The binder covers an exposed strand of its target, Activator of HSP90 ATPase from Chloroflexota, along with the neighboring sheet surface and flanking helices.

Target sequence: MIPPAFDGTTRLTVQRTFPAARERVFRAWTQREALIQWFRPEGKGIIISKLEVQVGGSFCFDLADGSDTLVGTYLEIVRPEKLVFTWSSAATNNKETVVTVEFSEHGLVTQVVLTHERFSNKAMRSLHQAGWLSLLDQLDNSYLHHS

The starting design is a 94-residue minibinder: MLSREDFSRFIFIFQLLLLRLRRRNPRLRGSRPSFVLVEDDDDDDRVTFRSRDGRTFTRPESEAFEVFREFFRSLGRDAYREFLRAYREFRRAL

Backbone model:
């Protein structure tokens, strides 16, 4: 049975393994000082006007060039292994999507599995797929590899 | 017959191998494949490989082995041999 026309059925999953302890990787996703260093969509810096890392708390990231604002609400936080938050911006036509980030420690490395779902269409998913690949490269190169 | 879980394990094994190779040979640090599994009700799952110059290309999940094989072969003879060993072990665990 094919589900009804549900334009949010597409999703992406990005999987990346980092040579860092899970707690450090988790903090990179939850601390202001880390986020401003590595989280640079399209190479643009962000201004964090709100970051309340608690269930029901909100975040608000303004791109430094003023071109977009990324907003969301934390739905689930299991430190240091899981974050679930909503995600909307101009790139989602201001429609709410959902991101799940799971952190698994394996010896000296941390596996991150990011699932982003409830996209309105496949073009929107593809745009975010490219964005996440670039951002996770920046996390790896710009932040976690500093000694 | 590769389940979602087995495919995730496949990705992890080769990402871990790449991290180990990059530690031993700094010239490989620009070699950073990122993989995206795209799930679609109507189409085969796809994997996207990102080259070190930032370009991306996407293949059906069924072609993932060839993408990884070619990637590790491009890293040199030792890397390719380790890839084949890791792949053999992964296949035995299926």
């Amino acid at each position: 049975m094919i589900p009804p026309a549900f334009d949010g059925t597409t999703r992406l999953t990005v999987q990346r393994t980092f040579p860092a302890a899970r707690e450090r990787v988790f903090r990179a996703w939850t601390q202001r000082e880390a986020l401003i260093q590595w989280f640079r969509p399209e190479g643009k810096g962000i201004i964090i006007s709100k970051l309340e890392v608690q269930v029901g708390g909100s975040f608000c990231f303004d791109l430094a060039d003023g071109s977009d604002t990324l907003v969301g609400t934390y739905l689930e936080i299991v430190r240091p292994e899981k974050l679930v938050f909503t995600w909307s911006s101009a790139a989602t036509n201001n429609k709410e999507t959902v991101v799940t980030v799971e952190f698994s420690e394996h010896g000296l490395v941390t596996q991150v599995v990011l699932t982003h779902e409830r996209f309105s269409n496949k073009a929107m998913r593809s745009l975010h797929q490219a964005g996440w690949l670039s951002l996770l490269d920046q996390l790896d190169n710009s932040y976690l590899h500093h000694s | 017959m590769l389940s979602r879980e087995d495919f995730s394990r496949f990705i992890f094994i080769f990402q871990l191998l790449l991290l180990r190779l990059r530690r031993r040979n700094p010239r490989l640090r620009g070699s950073r494949p990122s993989f995206v599994l795209v799930e679609d009700d109507d189409d085969d799952d796809r994997v996207t490989f990102r080259s070190r110059d930032g370009r991306t290309f996407t293949r059906p999940e069924s072609e993932a082995f060839e993408v990884f094989r070619e990637f590790f072969r491009s890293l040199g003879r030792d890397a390719y041999r380790e890839f084949l060993r890791a792949y053999r072990e992964f296949r035995r665990a299926l």

Its first strand pairs with the target's strand, and its first helix lies across target Gln15 to Pro19. All structures and binding effects here are computed rather than measured, and may be mistaken. Each trial alters the running best, initially this starting binder.

Would Asp40→Glu tighten or loosen the grip on the target? Neither, the prediction suggests. Binder Asp40 forms salt bridges with target Lys122 and Arg125, whereas the longer glutamate finds no lasting partner. Those bridges appear dispensable, and Asp40 stays.

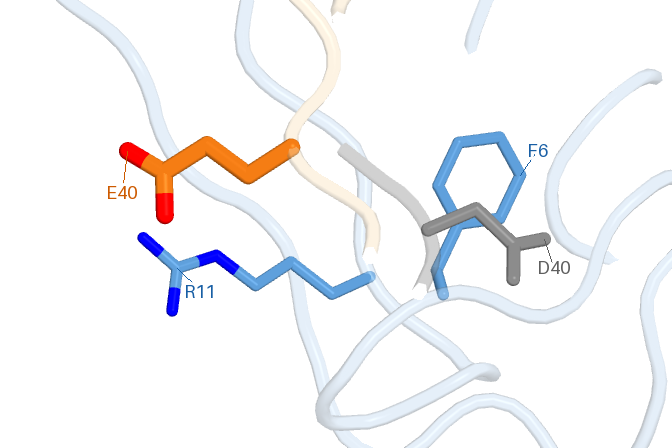
Asp40→Glu near target Phe6 and Arg11 (blue), with the old side chain gray, the new one orange and the old binder overlaid on the new pose. Each close-up shows one of several predicted models, with close polar atoms joined by dashes; the discussion ignores those that don't recur across predictions.

Can the Arg50→Ala variant out-bind the running best? No, it is predicted to tie. The binder's second strand loses a salt bridge to target Asp137, but alanine touches target Leu133 and binder Arg32 pairs with target Asp140, perhaps compensating.

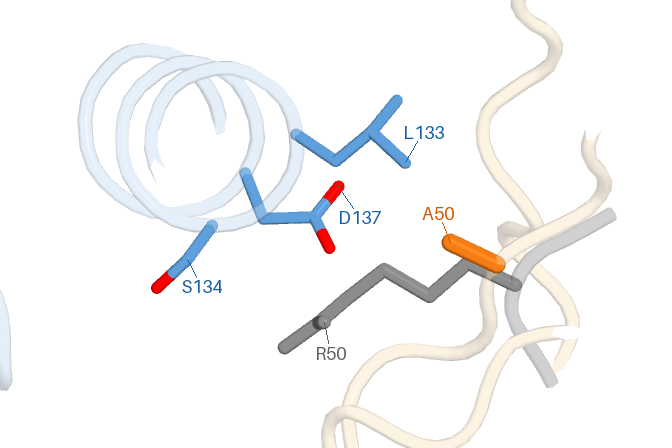
Arg50→Ala with target Leu133, Ser134 and Asp137.

If the running best acquires Phe12→Asp, which way does binding move? Sharply downward, as modelled. From the binder's first helix, Phe12 rests against target Thr17, His106 and Gln111. With aspartate, the binder cannot be placed reliably, probably because a small charged group is costly to bury and cannot replace the ring's broad surface.

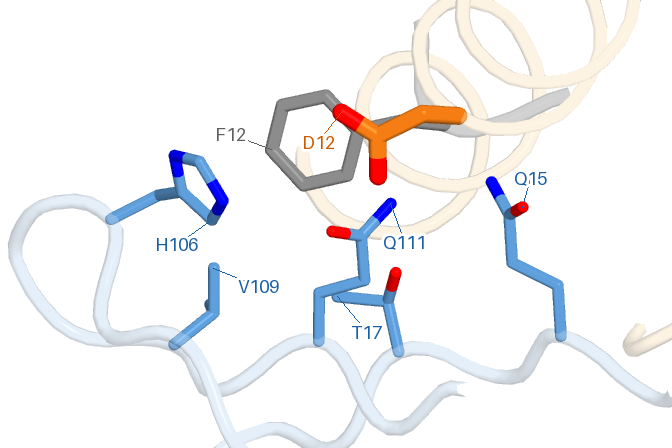
Phe12→Asp with target Gln15, Thr17, His106, Val109 and Gln111.

Does Asp43→Asn leave binding unchanged? Yes, predicted binding is about the same. Neutralizing this binder loop residue removes its salt bridge to target Lys122, a pairing that may be worth little in competition with water.

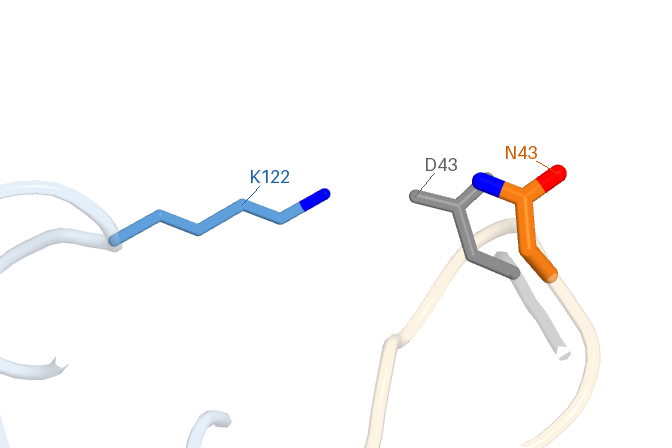
Asp43→Asn with target Lys122.

Does Ser34→His + Arg50→Lys hurt or help binding? Neither, by prediction. On the binder's first strand, histidine keeps serine's hydrogen bonds to target Arg16 and Asp137, leaning on them instead of Leu133. Lysine preserves the salt bridge to target Asp137, so similar polar chemistry may explain the tie.

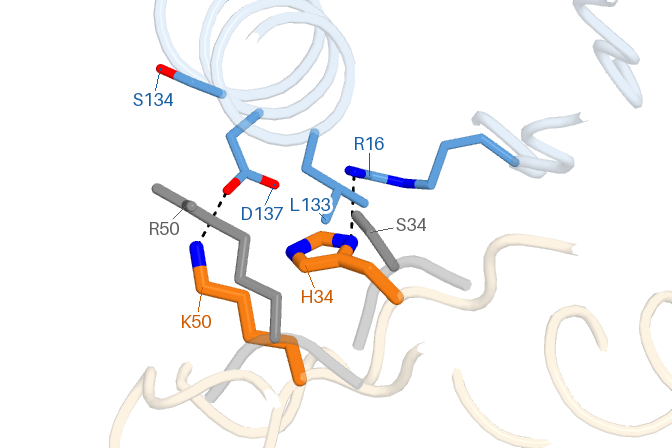
Ser34→His + Arg50→Lys with target Arg16, Leu133 and Asp137.

Would Leu19→Ile tighten or loosen the grip? Tighten it, the prediction says, and this variant becomes the running best. Leucine in the binder's first helix touches target Thr17 and Pro19; isoleucine also reaches Phe18 and Val109. Branching nearer the backbone seems to fit this largely nonpolar patch better, even though binder Arg22 loses its salt bridge to target Asp140.

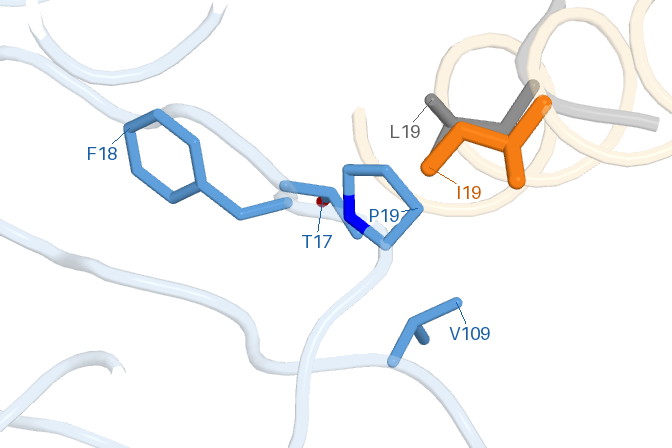
Leu19→Ile with target Thr17, Phe18, Pro19 and Val109.

Can the Leu37→Phe variant out-bind the running best? No, the computed result is a tie. Both binder residues make a backbone hydrogen bond to target Thr13. The ring adds packing against that threonine, apparently too little to matter.

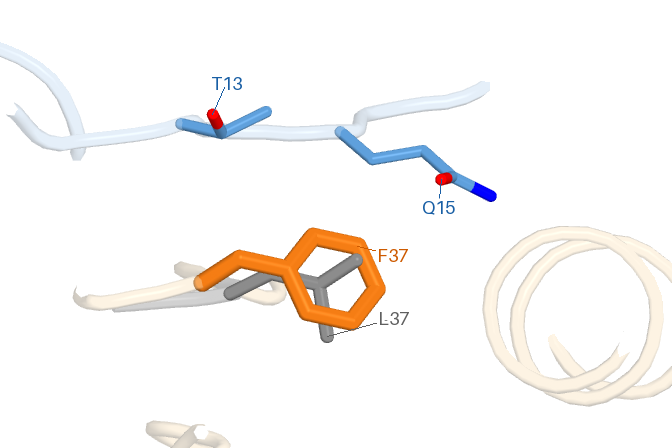
Leu37→Phe with target Thr13 and Gln15.

Suppose the running best acquires Leu16→Pro: where does binding go? Far downward, by prediction. Binder Leu16 sits against target Val109, while the proline variant has no dependable bound arrangement. Proline lacks the backbone hydrogen that helical bonding needs, so it probably distorts the first helix.

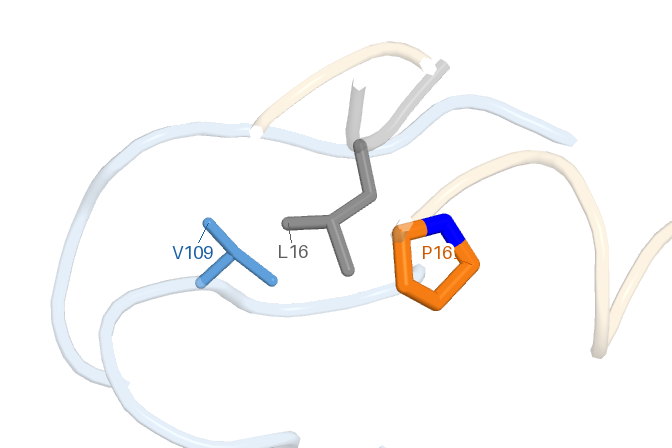
Leu16→Pro with target Val109.

Does Glu39→Pro leave binding unchanged? Yes, essentially, as modelled. Binder Glu39 loses its salt bridge to target Arg11, and proline only grazes target Arg11 and Arg125. The restored bridge from binder Arg22 to target Asp140 may offset the loss.

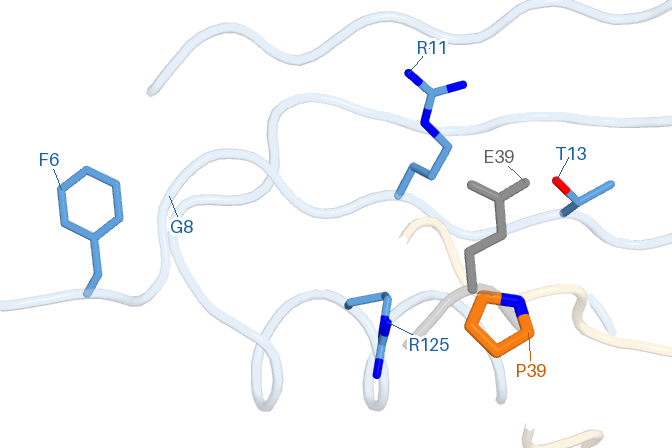
Glu39→Pro with target Arg11, Thr13 and Arg125.

Does Arg29→Glu + Arg32→Glu hurt or help? Neither is expected. Binder position 29 goes from brushing target His145 to hydrogen bonding with it, while position 32 trades a salt bridge with target Asp140 for a meeting of like charges. New bridges from binder Asp40 and Asp42 to target Lys122 may help balance that repulsion.

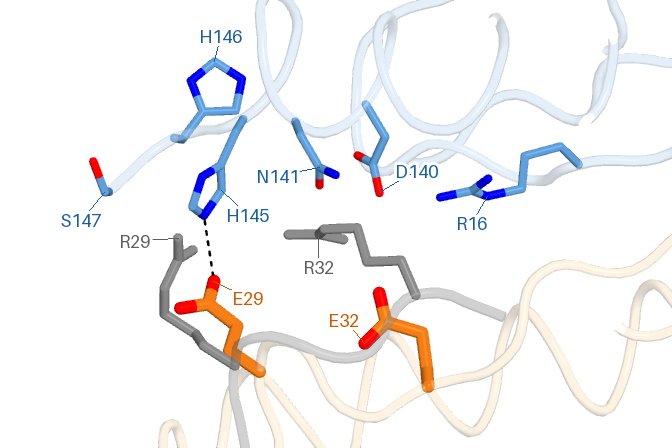
Arg29→Glu + Arg32→Glu with target Asp140, Asn141 and His145.

Would Glu39→Met + Asp40→Thr tighten or loosen the grip? Tighten it, as computed, and both substitutions carry forward. Salt bridges to target Arg11 and Arg125 give way to methionine packing and backbone bonding with target Thr13, and threonine resting on target Arg125. The binder shifts, and its Leu37 now pairs with the backbone of target Gln15. This new strand alignment may explain the gain, though neither substitution can be credited alone.

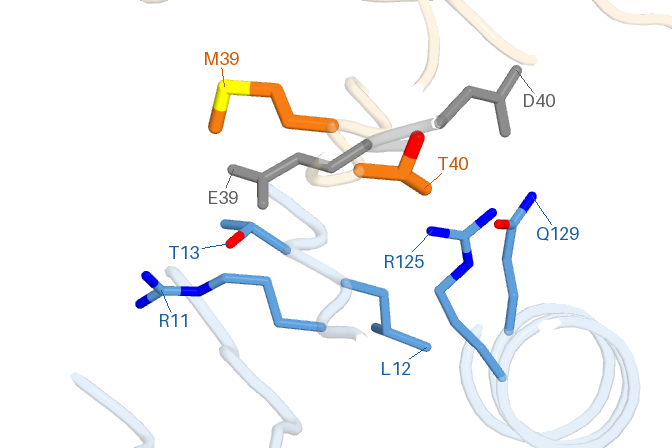
Glu39→Met + Asp40→Thr with target Arg11, Thr13 and Arg125, the old binder overlaid on the new pose.

Can the Leu37→Glu variant out-bind the running best? No, it is predicted to fall far short. Binder position 37 abandons its backbone pairing and packing with target Gln15. Glutamate instead bridges to target Arg16 and lies against the target helix, close to negatively charged Asp137. The charge plausibly pulls the strand out of alignment.

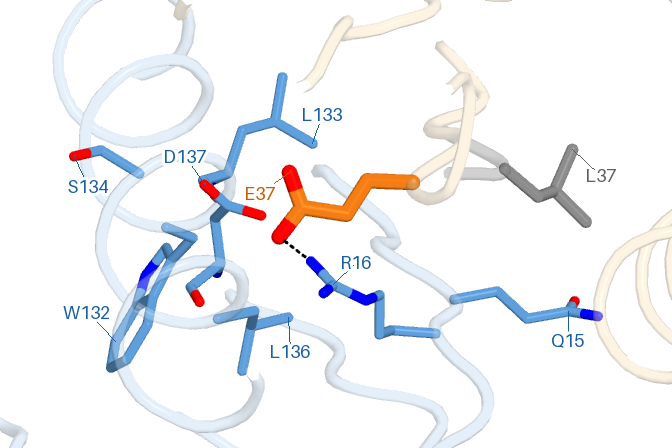
Leu37→Glu with target Gln15, Arg16, Leu133 and Asp137, the old binder overlaid on the new pose.

If the running best takes on Phe12→Tyr + Arg23→Asn, which way does binding move? Downward, the prediction indicates. Tyrosine retains phenylalanine's contacts with target His106 and Gln111 but loses Thr17 and Val109, while asparagine gives up arginine's faint touch on target Leu108. Poorer ring packing is a plausible cause, but the two effects are not separated.

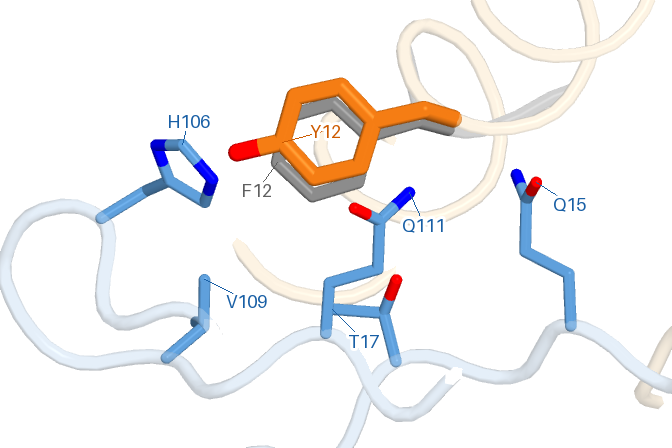
Phe12→Tyr with target Thr17, His106, Val109 and Gln111.

Does Thr48→Val leave binding unchanged? No, predicted binding rises greatly, making this the running best. Both side chains, on the binder's second strand, lie against target Leu133. Valine replaces a hydroxyl with a methyl group, which likely suits that nonpolar neighbor better. Binder Arg22 also regains its bridge to target Asp140, and binder Arg32 hydrogen bonds to target Asn141.

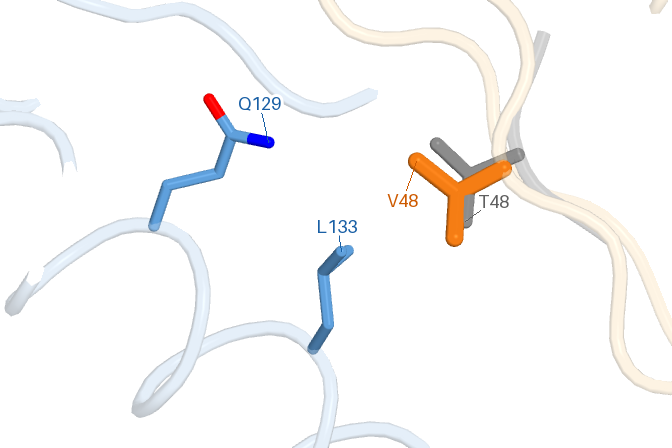
Thr48→Val with target Gln129 and Leu133.

Does Leu16→Gln hurt or help? It hurts, according to the prediction. Glutamine still touches target Val109, but its polar amide is probably a poorer partner for valine. Binder Arg22 also loses its bridge to target Asp140, and new contacts from binder Arg23 to target Leu108 apparently fail to compensate.

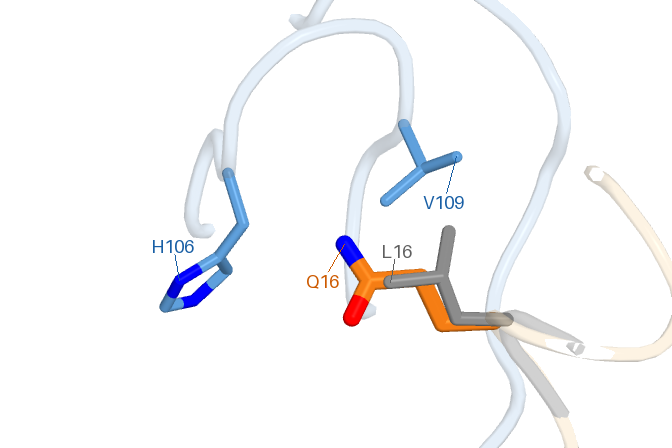
Leu16→Gln with target His106 and Val109.

Would Met39→Ala + Arg46→Pro tighten or loosen the grip? Loosen it greatly, as modelled. Alanine keeps the backbone bond to target Thr13 but loses methionine's packing there. Binder position 46 has no persistent target contact before or after, so proline may act by disrupting the binder's second strand. Either substitution, or both, could be responsible.

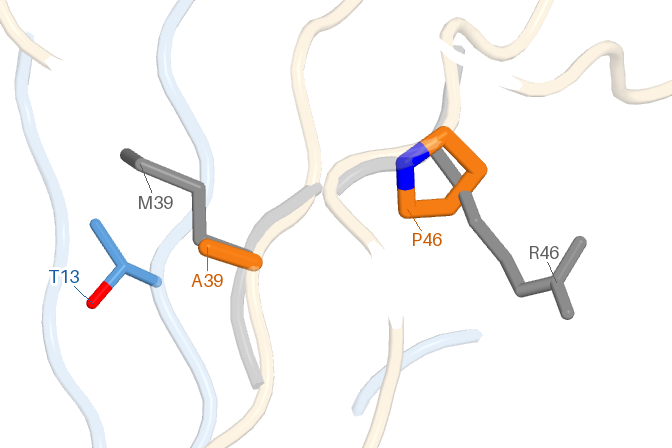
Met39→Ala + Arg46→Pro with target Thr13.

The best design overall carries Leu19→Ile + Glu39→Met + Asp40→Thr + Thr48→Val. Its interface is confidently modelled, and it is predicted to bind far better than the start.

Final sequence: MLSREDFSRFIFIFQLLLIRLRRRNPRLRGSRPSFVLVMTDDDDDRVVFRSRDGRTFTRPESEAFEVFREFFRSLGRDAYREFLRAYREFRRAL

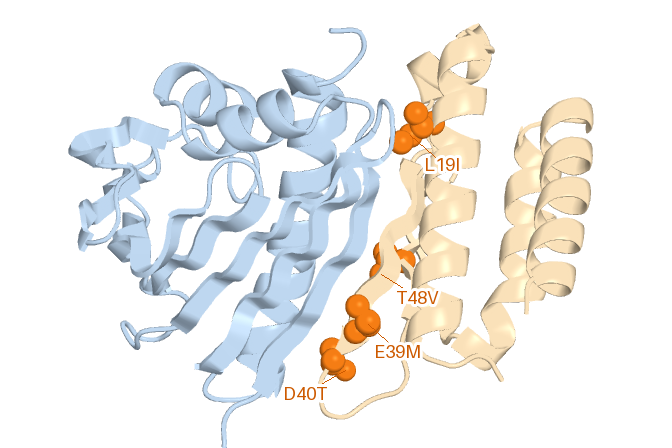
The final complex, with the target pale blue, the binder pale orange and side chains that differ from the start as orange spheres.

Against this target, the predictions favor a binder helix with nonpolar side chains: Phe12 against target Thr17, His106 and Gln111, Leu16 against target Val109, and Ile19 on the patch around target Phe18. Binder Ser8 and Gln15 add hydrogen bonds to the target strand, though neither is tested by substitution.

They also favor a binder strand whose Leu37 and Met39 pair with the backbone of target Gln15 and Thr13 and pack against them, with binder Thr40 beside target Arg125. On the binder's second strand, nonpolar Val48 suits target Leu133. Individual salt bridges from binder positions 40, 43 and 50 appear expendable. The things to avoid are negative charge at binder positions 12 and 37, proline or a polar amide at 16, and the combinations Phe12→Tyr + Arg23→Asn and Met39→Ala + Arg46→Pro.